Substitutions in a two-helix minibinder against a phage tail protein

The target was a phage tail protein from Oscillospiraceae, or possibly one domain of it, and the starting design was a 71-residue minibinder.

Target sequence: MQVGCFGGLVFSVDSNKVFTMQDIQGSTGSDWATHNTINGKPKSELTGQKLKAYKFTVTLDAQYGVKPREMLANIQRMAEEGTVDYLIIGSDPVGMCLFKLTDASDAWDCVAAGGRLVRCKIDLSFEEYA

Starting design: SNKLRKLAALQRQRRRVQARIADVEAEMAAIEAAEDLDEDAEIELREDRNYIELLQEAISILDKYIERLRA

The predicted pose of the binder on its target:
């Protein structure tokens, strides 16, 4: 079974489950400086490492026993507080570093009478906490 | 140290996941104690069992990483 885990929240990686993570994207990089030379190509030097970033979408659906409004509120609180934890996707932590939850963007897919949230998707963004 | 900070974060996350298991187990117990178990209640119990399995897998992964970091 493949899982996603952050801040005590646990998501399924399998496509047929309620807390399925989708569209997982990662970014890793470095900073370089280029110096001109008189008679040749410029030279490059590594000056630093960029903070790692990850983002993905999770789906919350009440049809399968999930309470989407309560879960969304919890995720929003974590993003506002700047929660820092390991980000686990599958059987291993992503990178060997802590991540901060920097953004949670929600899209309400289905709202029942009385404004009850039935299904939403949340785009989550994480950045390395060094 | 950086290692101590990482270990504390993993242990905190493990505690949160364990607390979540307890919450789901309490919800299941309340549903099972109800005198009228309809089709919706049976679906919710099945989904709760599936979620507990996912949470338990997360505990197993966290424990392995905690052990590795301590070594």
């Amino acid at each position: 079974m493949q899982v996603g885990c952050f801040g005590g929240l646990v998501f399924s990686v399998d496509s047929n489950k309620v807390f399925t993570m989708q569209d997982i994207q990662g970014s890793t990089g470095s900073d370089w400086a280029t110096h001109n030379t008189i008679n040749g190509k410029p030279k490059s030097e590594l000056t630093g490492q960029k903070l790692k970033a990850y983002k993905f979408t999770v789906t919350l659906d009440a049809q399968y026993g999930v309470k989407p409004r309560e879960m969304l509120a919890n995720i929003q609180r974590m993003a506002e507080e700047g929660t820092v934890d390991y980000l686990i996707i599958g059987s291993d932590p992503v990178g060997m570093c802590l991540f901060k939850l920097t953004d949670a963007s929600d899209a309400w897919d289905c709202v029942a009478a009385g404004g009850r949230l039935v299904r939403c998707k949340i785009d989550l963004s994480f950045e390395e906490y060094a | 140290s950086n290692k101590l900070r990482k270990l504390a974060a993993l242990q905190r996350q493990r505690r949160r996941v364990q607390a979540r298991i307890a919450d789901v187990e309490a919800e299941m117990a309340a549903i099972e104690a109800a005198e009228d178990l309809d089709e919706d209640a049976e679906i919710e119990l099945r989904e709760d069992r599936n979620y507990i399995e996912l949470l338990q897998e997360a505990i197993s992964i966290l424990d392995k990483y905690i052990e590795r970091l301590r070594a």

All structures and binding effects described here were predicted by computation, and none was measured.

The starting design lay against the target with both helices. On helix 1, Lys6 and Leu10 rested on the target's Tyr86, Gln13 hydrogen-bonded to the backbone of the target's Phe6, Gly7 and Tyr86, and Arg16 formed a salt bridge with the target's Asp85. On helix 2, Leu54, Leu55 and Ala58 gathered around the target's strand residue Val10, Ile61 and Leu62 met the target's Ile88, and Tyr65 lay against the target's Pro93 and Met96. Each candidate was made from, and compared with, the best design so far, called the reference.

Candidate 1. R5P/K6M/I61L gave a better predicted binder and became the reference. Binder Met6 lost the lysine's hydrogen bond to the backbone of target Met96 but lay against both that residue and Tyr86, a greasy patch suited to methionine. Binder Leu61 shifted from the target's Ile88 to Val3 and Gly90, while binder Leu10 took up Ile88. Binder Pro5 gave up the arginine's contact with target Leu98, and binder Arg16 lost its salt bridge. Improved nonpolar packing may have outweighed the losses, though no one substitution could be credited.

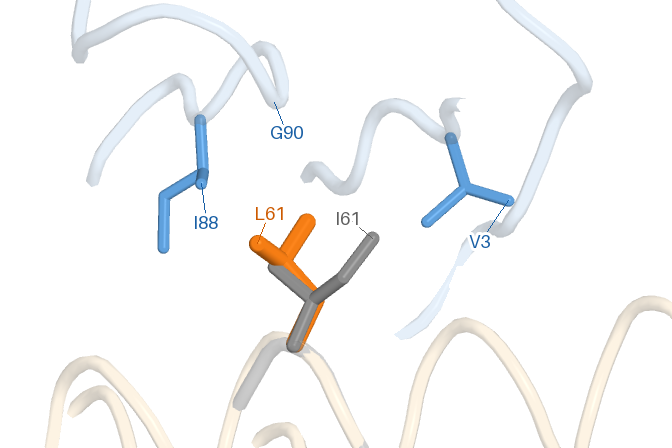
I61L near target Val3, Ile88 and Gly90, with the old binder laid onto the new pose; in close-ups the old side chain is gray, the new one orange and the target's residues blue. Dashes in these pictures mark polar contacts in a single prediction; the text follows the consensus of the predictions, so the two can differ.

Candidate 2. M6K/L54Y/E57S was a poorer predicted binder and was dropped. Binder Leu54 had nestled among the target's Met1, Val3, Val10 and Ser12, whereas the larger tyrosine reached only Val18. The restored Lys6 just grazed target Tyr86, and binder position 57 had little contact either way. Thinner packing at positions 6 and 54 was a plausible cause.

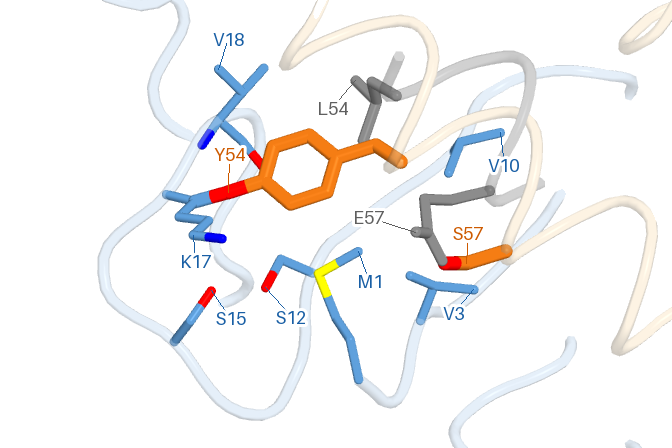
L54Y and E57S with target Met1, Val3, Val10, Ser12 and Val18.

Candidate 3. Q13M/Y51N/E57A also came out a poorer predicted binder, so the reference stood. Binder Gln13 had hydrogen-bonded to the target's Asp85 and the backbone of Tyr86. Methionine, lacking the amide, lay against the target's Cys5 and Ile88 instead. Binder Asn51 exchanged the tyrosine's packing on target Gly65 and Lys67 for a backbone-to-backbone hydrogen bond with Gly65, and binder Ala57 touched target Met1. The lost glutamine bonds were the likeliest explanation, but were not tested alone.

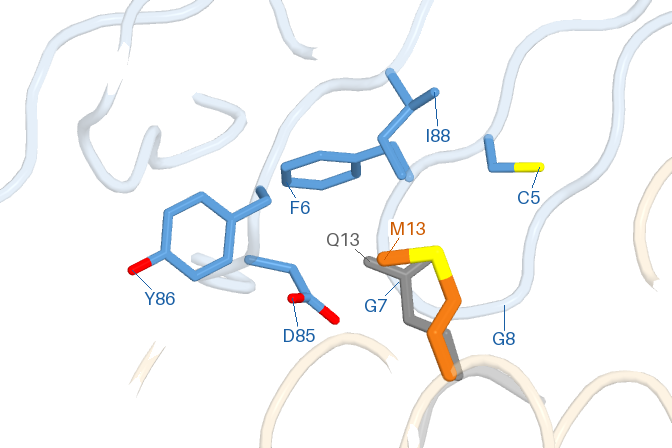
Q13M with target Cys5, Phe6, Gly7, Asp85, Tyr86 and Ile88.

Candidate 4. E27D/L54I left predicted binding about the same and was not kept. The shorter Asp27 of the binder lost the glutamate's salt bridge to target Lys67. Binder Ile54 kept the target's Met1 and reached Lys17, but left Val3, Val10 and Ser12. The contacts did not explain why these losses cost so little.

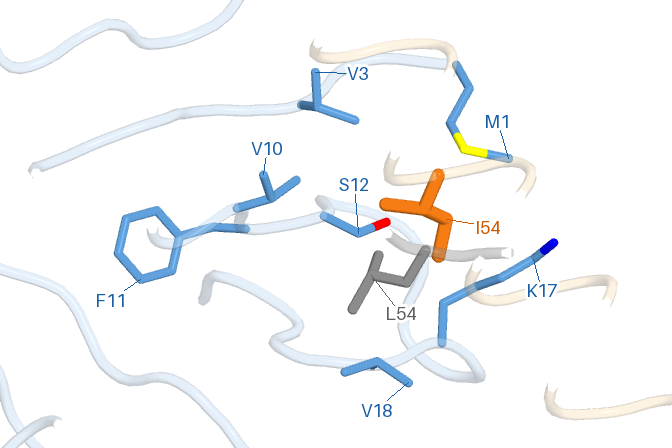
L54I with target Met1, Val3, Val10, Ser12 and Lys17.

Candidate 5. Y65V alone made a better predicted binder, which became the reference. By this stage binder Tyr65 had only skimmed the target's loop from Ser91 to Pro93. Valine settled against Pro93, and binder Arg68 gained a hydrogen bond to the backbone of target Ser91. A compact nonpolar side chain probably let the end of the helix fit this loop more closely.

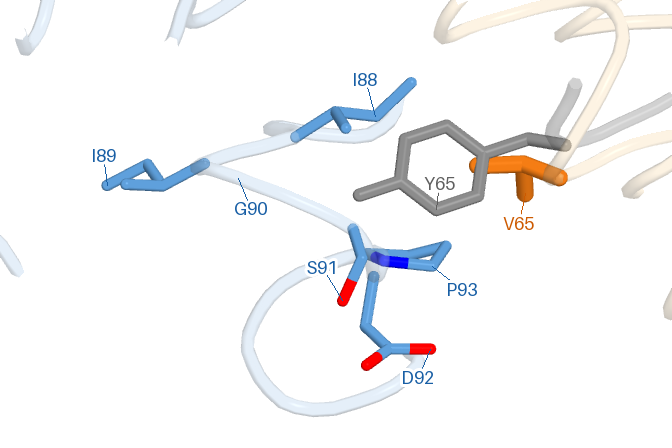
Y65V beside target Ser91, Asp92 and Pro93.

Candidate 6. With L7I/R20Q came a better predicted binder, and both substitutions were carried forward. Binder position 7 had no lasting target contact before or after. Binder Arg20 had none either, but Gln20 hydrogen-bonded to the backbone of target Gly8. Glycine leaves its backbone accessible to an amide, so this bond may have supplied the gain, although an indirect effect of Ile7 was not excluded.

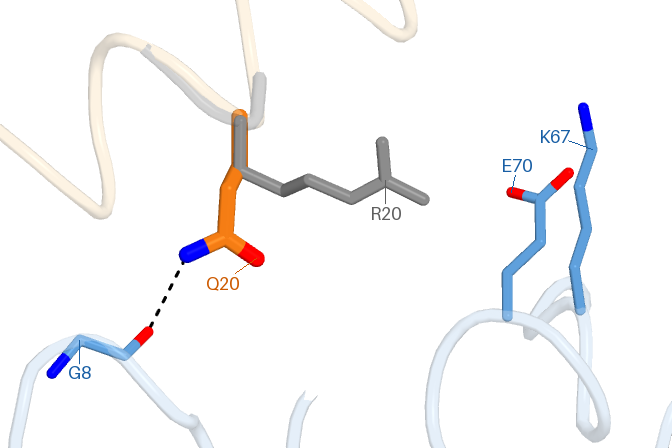
R20Q with target Gly8, Lys67 and Glu70.

Candidate 7. R16M/Y51Q was neither a better nor a poorer predicted binder to any clear degree, and the reference stayed. In the reference, binder Arg16 had bonded to the target's Gly7 backbone, packed against Gly8 and again paired with Asp85. Methionine simply lay over Gly7 and Gly8. Binder Gln51 lost the tyrosine's contact with target Val18, while binder Glu53 picked up target Met1. The substitutions could have been individually neutral or could have offset each other.

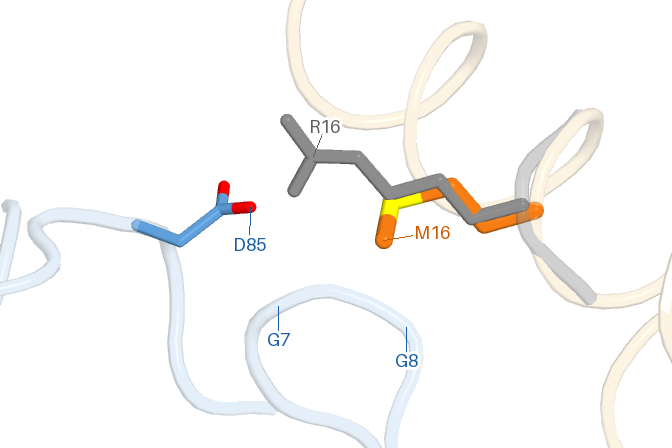
R16M with target Gly7, Gly8 and Asp85.

Candidate 8. Q13H/R16F/E57L was a far poorer predicted binder and was discarded. It could not be placed reliably on the target, so its contacts were unknown. Rigid rings had replaced binder Gln13 and Arg16, which both bonded to the target's Gly7 backbone and Asp85, while binder Glu57 had been marginal. The rings may have been unable to fit against that loop.

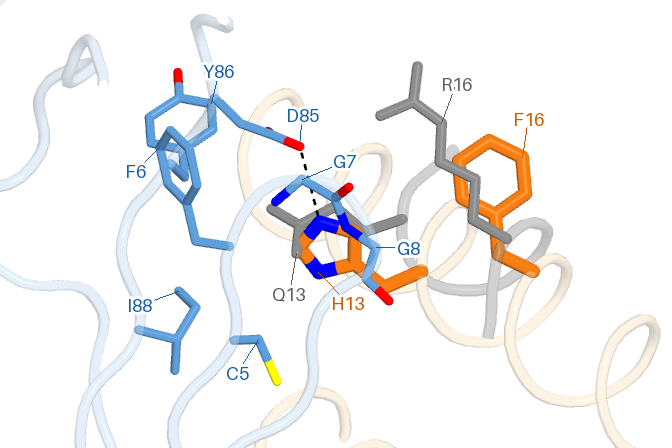
Q13H and R16F with target Phe6, Gly7, Gly8, Asp85 and Tyr86.

Candidate 9. V17I/E47K/A58R likewise produced a far poorer predicted binder and was rejected. No dependable binding arrangement emerged. In the reference, binder Val17 and Ala58 both touched target Val10, and binder Glu47 lay along the target's Gln63, Tyr64 and Gly65. Putting a long, charged arginine in the alanine's tight nonpolar space seemed the most likely trouble, perhaps worsened by the larger Ile17.

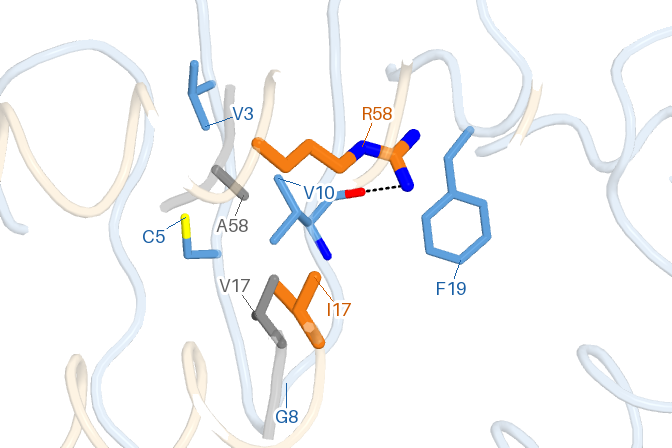
A58R and V17I with target Val3, Cys5, Gly8 and Val10.

Candidate 10. E47Q/A58V/L61K yielded a far poorer predicted binder, leaving the reference unchanged. Binder Leu61 had covered the target's Val3, Ile88, Gly90 and Ser91, and lysine retained only Val3. Binder Val58 added the target's Val3 and Cys5 to Val10, while binder Val17 lost target Gly8. Binder Gln47 left target Tyr64 but bonded to the backbone of Gln63. A charge on the nonpolar patch, crowding at position 58, or both could have been responsible.

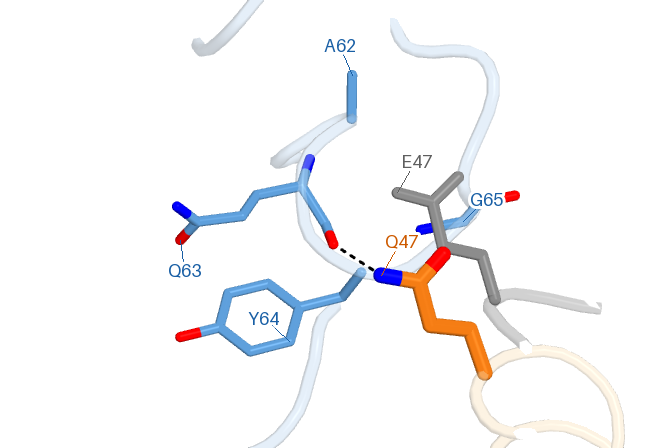
E47Q with target Ala62, Gln63, Tyr64 and Gly65.

Candidate 11. M6W/R16S/Q20S was a much poorer predicted binder and went no further. Its position on the target was uncertain. Tryptophan may have been too bulky where binder Met6 had met the target's Tyr86 and Met96, and the serines were probably too short to reach the target's Gly7–Gly8 loop as binder Arg16 and Gln20 had.

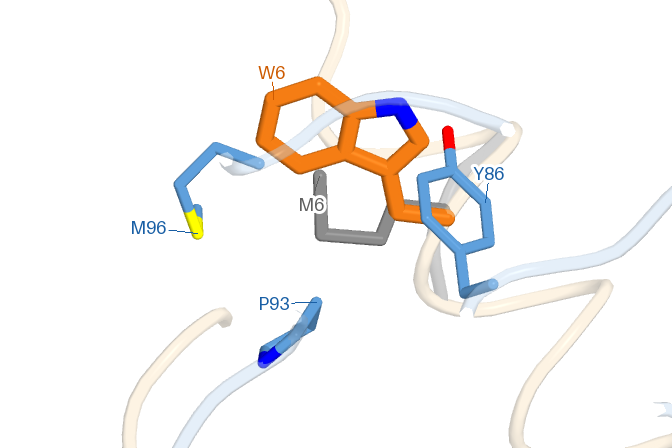
M6W with target Tyr86, Pro93 and Met96, the variant laid onto the earlier design's pose.

Candidate 12. E44D made no appreciable difference to predicted binding and was not retained. Binder Glu44 had only brushed target Lys67, and the shorter aspartate made no consistent contact. This peripheral position apparently had little to lose.

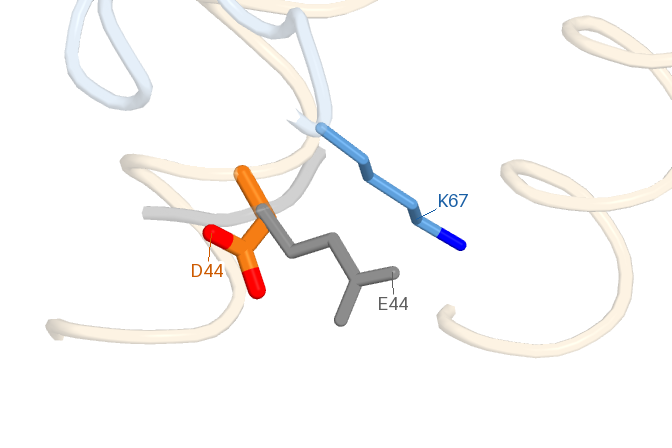
E44D with target Lys67.

Candidate 13. For Q13Y/Y51L/L61F, the result was a far poorer predicted binder, which was set aside. No trustworthy complex was obtained. Large aromatic rings had replaced binder Gln13, with its hydrogen bonds, and binder Leu61, with its fit between the target's Val3 and Ile88. Either could have disrupted the interface, and the effect of replacing binder Tyr51, beside target Val18, could not be separated.

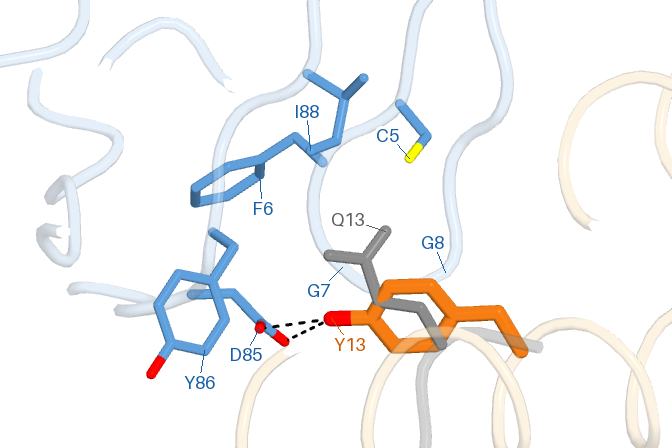
Q13Y with target Phe6, Gly7, Asp85, Tyr86 and Ile88.

Candidate 14. R16M by itself gave a better predicted binder and became the reference. Binder Met16 lay over the target's Gly7 and Gly8, without the arginine's backbone hydrogen bond or salt bridge to Asp85. Binder Arg68 also lost its bond to target Ser91. Exposed polar bonds compete with water, so covering the glycines with a flexible nonpolar chain may have been worth more. The comparison suggested that Y51Q had masked this gain in candidate 7.

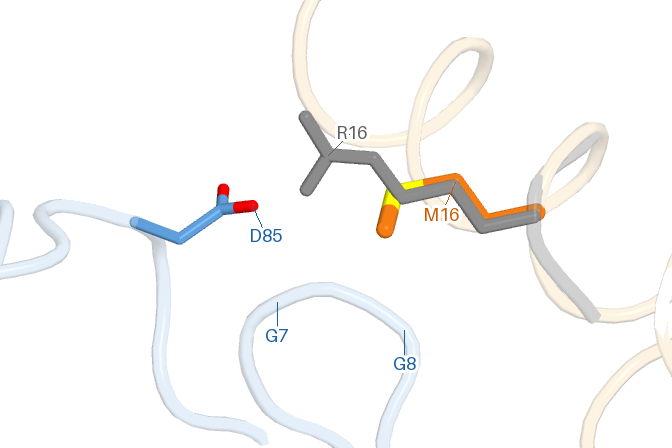
R16M beside target Gly7, Gly8 and Asp85.

Candidate 15. Predicted binding was essentially unchanged by E47F/Y51D, and the reference remained. Binder Phe47 added target Tyr64 to the glutamate's contacts with Gln63 and Gly65. Binder Asp51 lost the tyrosine's packing against the target's Val18 and Phe19 and only grazed Gly65. Binder Gln13 gained a bond to the backbone of target Gly8. Gains and losses may have balanced.

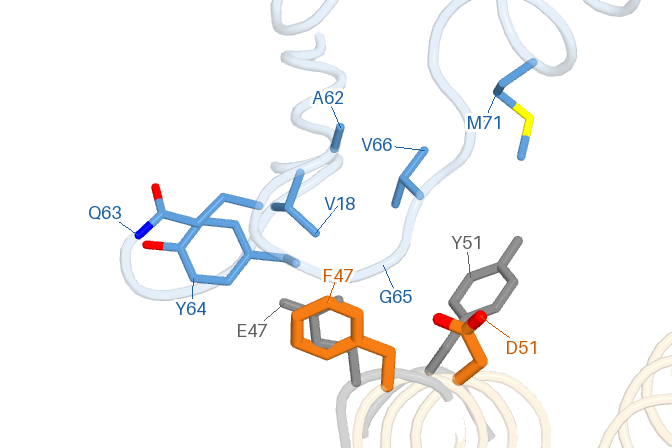
E47F and Y51D with target Val18, Gln63, Tyr64 and Gly65.

Candidate 16. E47K/D48S/Y51V was a better predicted binder and took over as the reference. Binder Lys47 stretched along the target's Gln63, Tyr64 and Gly65, and binder Val51 moved from the target's Val18 and Phe19 to Gly65. Binder Ser48 lost the aspartate's faint contact with Gly65, and binder Arg12 lost a salt bridge to target Asp85. A closer fit around Gly65 may have helped, though the credit could not be divided. Lys47 was tolerated here, pointing to the other substitutions in candidate 9.

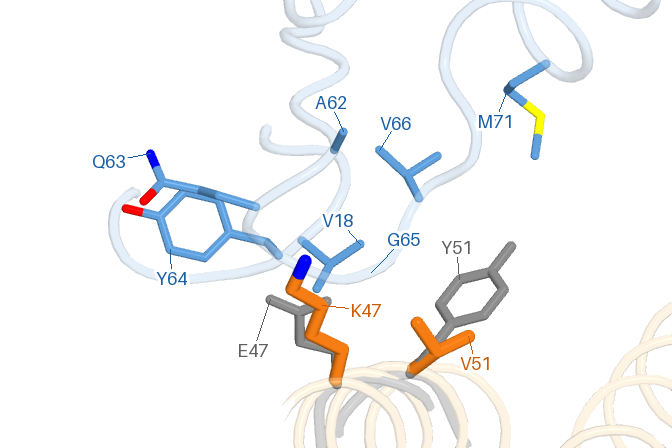
E47K and Y51V with target Val18, Gln63, Tyr64 and Gly65.

Candidate 17. A9P/L62G proved a far poorer predicted binder and was dropped. Binder Pro9 still touched target Tyr86, as the alanine had, but binder Gly62 lost the leucine's contact with target Cys5. Binder Gln13 shifted its packing from the target's Phe6 to Cys5, and binder Leu61 lost target Ile88. New contacts from binder Lys3 to target Met96 and binder Arg12 to target Asp85 did not compensate. Proline and glycine both tend to destabilize helices, which may have compounded the lost packing.

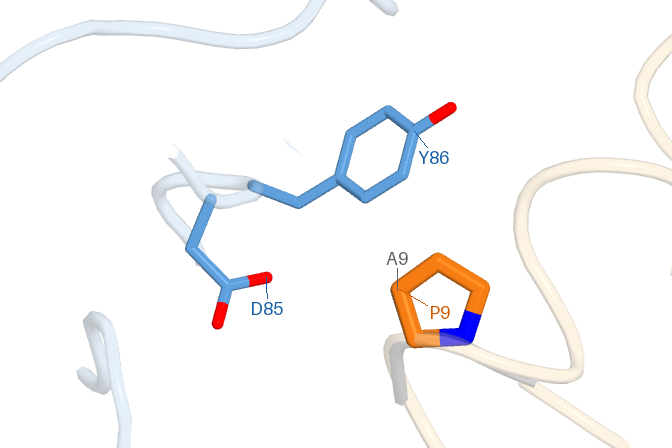
A9P with target Asp85 and Tyr86.

Candidate 18. L10W alone resulted in a far poorer predicted binder and was not adopted. Binder Leu10 had rested on target Ile88, and tryptophan also reached Tyr86 and Pro93. Binder Arg12 and Gln13 gained polar bonds to the target's Asp85 and Gly8, respectively. On helix 2, however, Leu61 lost target Gly90 and Leu62 lost target Cys5. The large ring probably wedged that helix away from its seat.

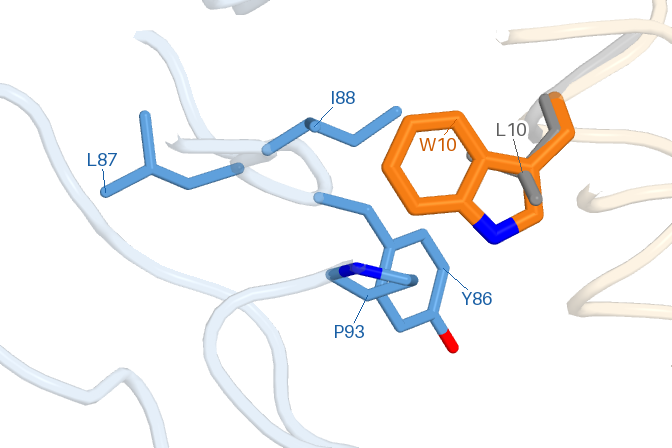
L10W with target Tyr86, Leu87, Ile88 and Pro93.

The best design overall was candidate 16, carrying R5P/K6M/L7I/R16M/R20Q/E47K/D48S/Y51V/I61L/Y65V. It was a far better predicted binder than the starting design, and its interface was modelled with confidence.

Final design: SNKLPMIAALQRQRRMVQAQIADVEAEMAAIEAAEDLDEDAEIELRKSRNVIELLQEAISLLDKVIERLRA

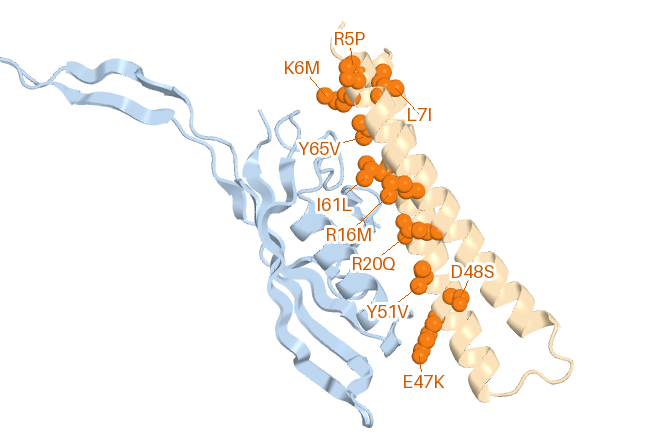
The whole final complex, with the target pale blue, the binder pale orange and the side chains that differ from the start as orange spheres.

The predictions favored a closely fitted, mostly nonpolar face of moderately sized side chains. Binder Val17, Leu54, Leu55 and Ala58 surrounded the target's Val10, binder Leu10 and Leu61 covered Ile88, and binder Leu62 met Cys5. Flexible methionines at binder positions 6 and 16 suited the target's Tyr86–Met96 patch and Gly7–Gly8 loop, respectively, and compact Val65 suited the target's Pro93. The clearest isolated predicted gains came from Met16 and Val65.

Among polar contacts, the predictions favored glutamines at binder positions 13 and 20 that reached the target's loop backbone, and every candidate lacking Gln13 fared worse. Binder Lys47 and Val51, beside the target's Gly65, were supported only as part of a group. Salt bridges from binder Glu27 to target Lys67 and binder Arg68 to target Asp92 lined the final interface, but salt bridges generally appeared less decisive than fit.

The predictions argued most directly against tryptophan at binder position 10. With less certainty, since the substitutions came in groups, they also disfavored large rings at binder positions 6, 13, 16, 54 and 61, added bulk at 58, charge at 58 or 61, serines at 16 and 20, and proline at 9 or glycine at 62.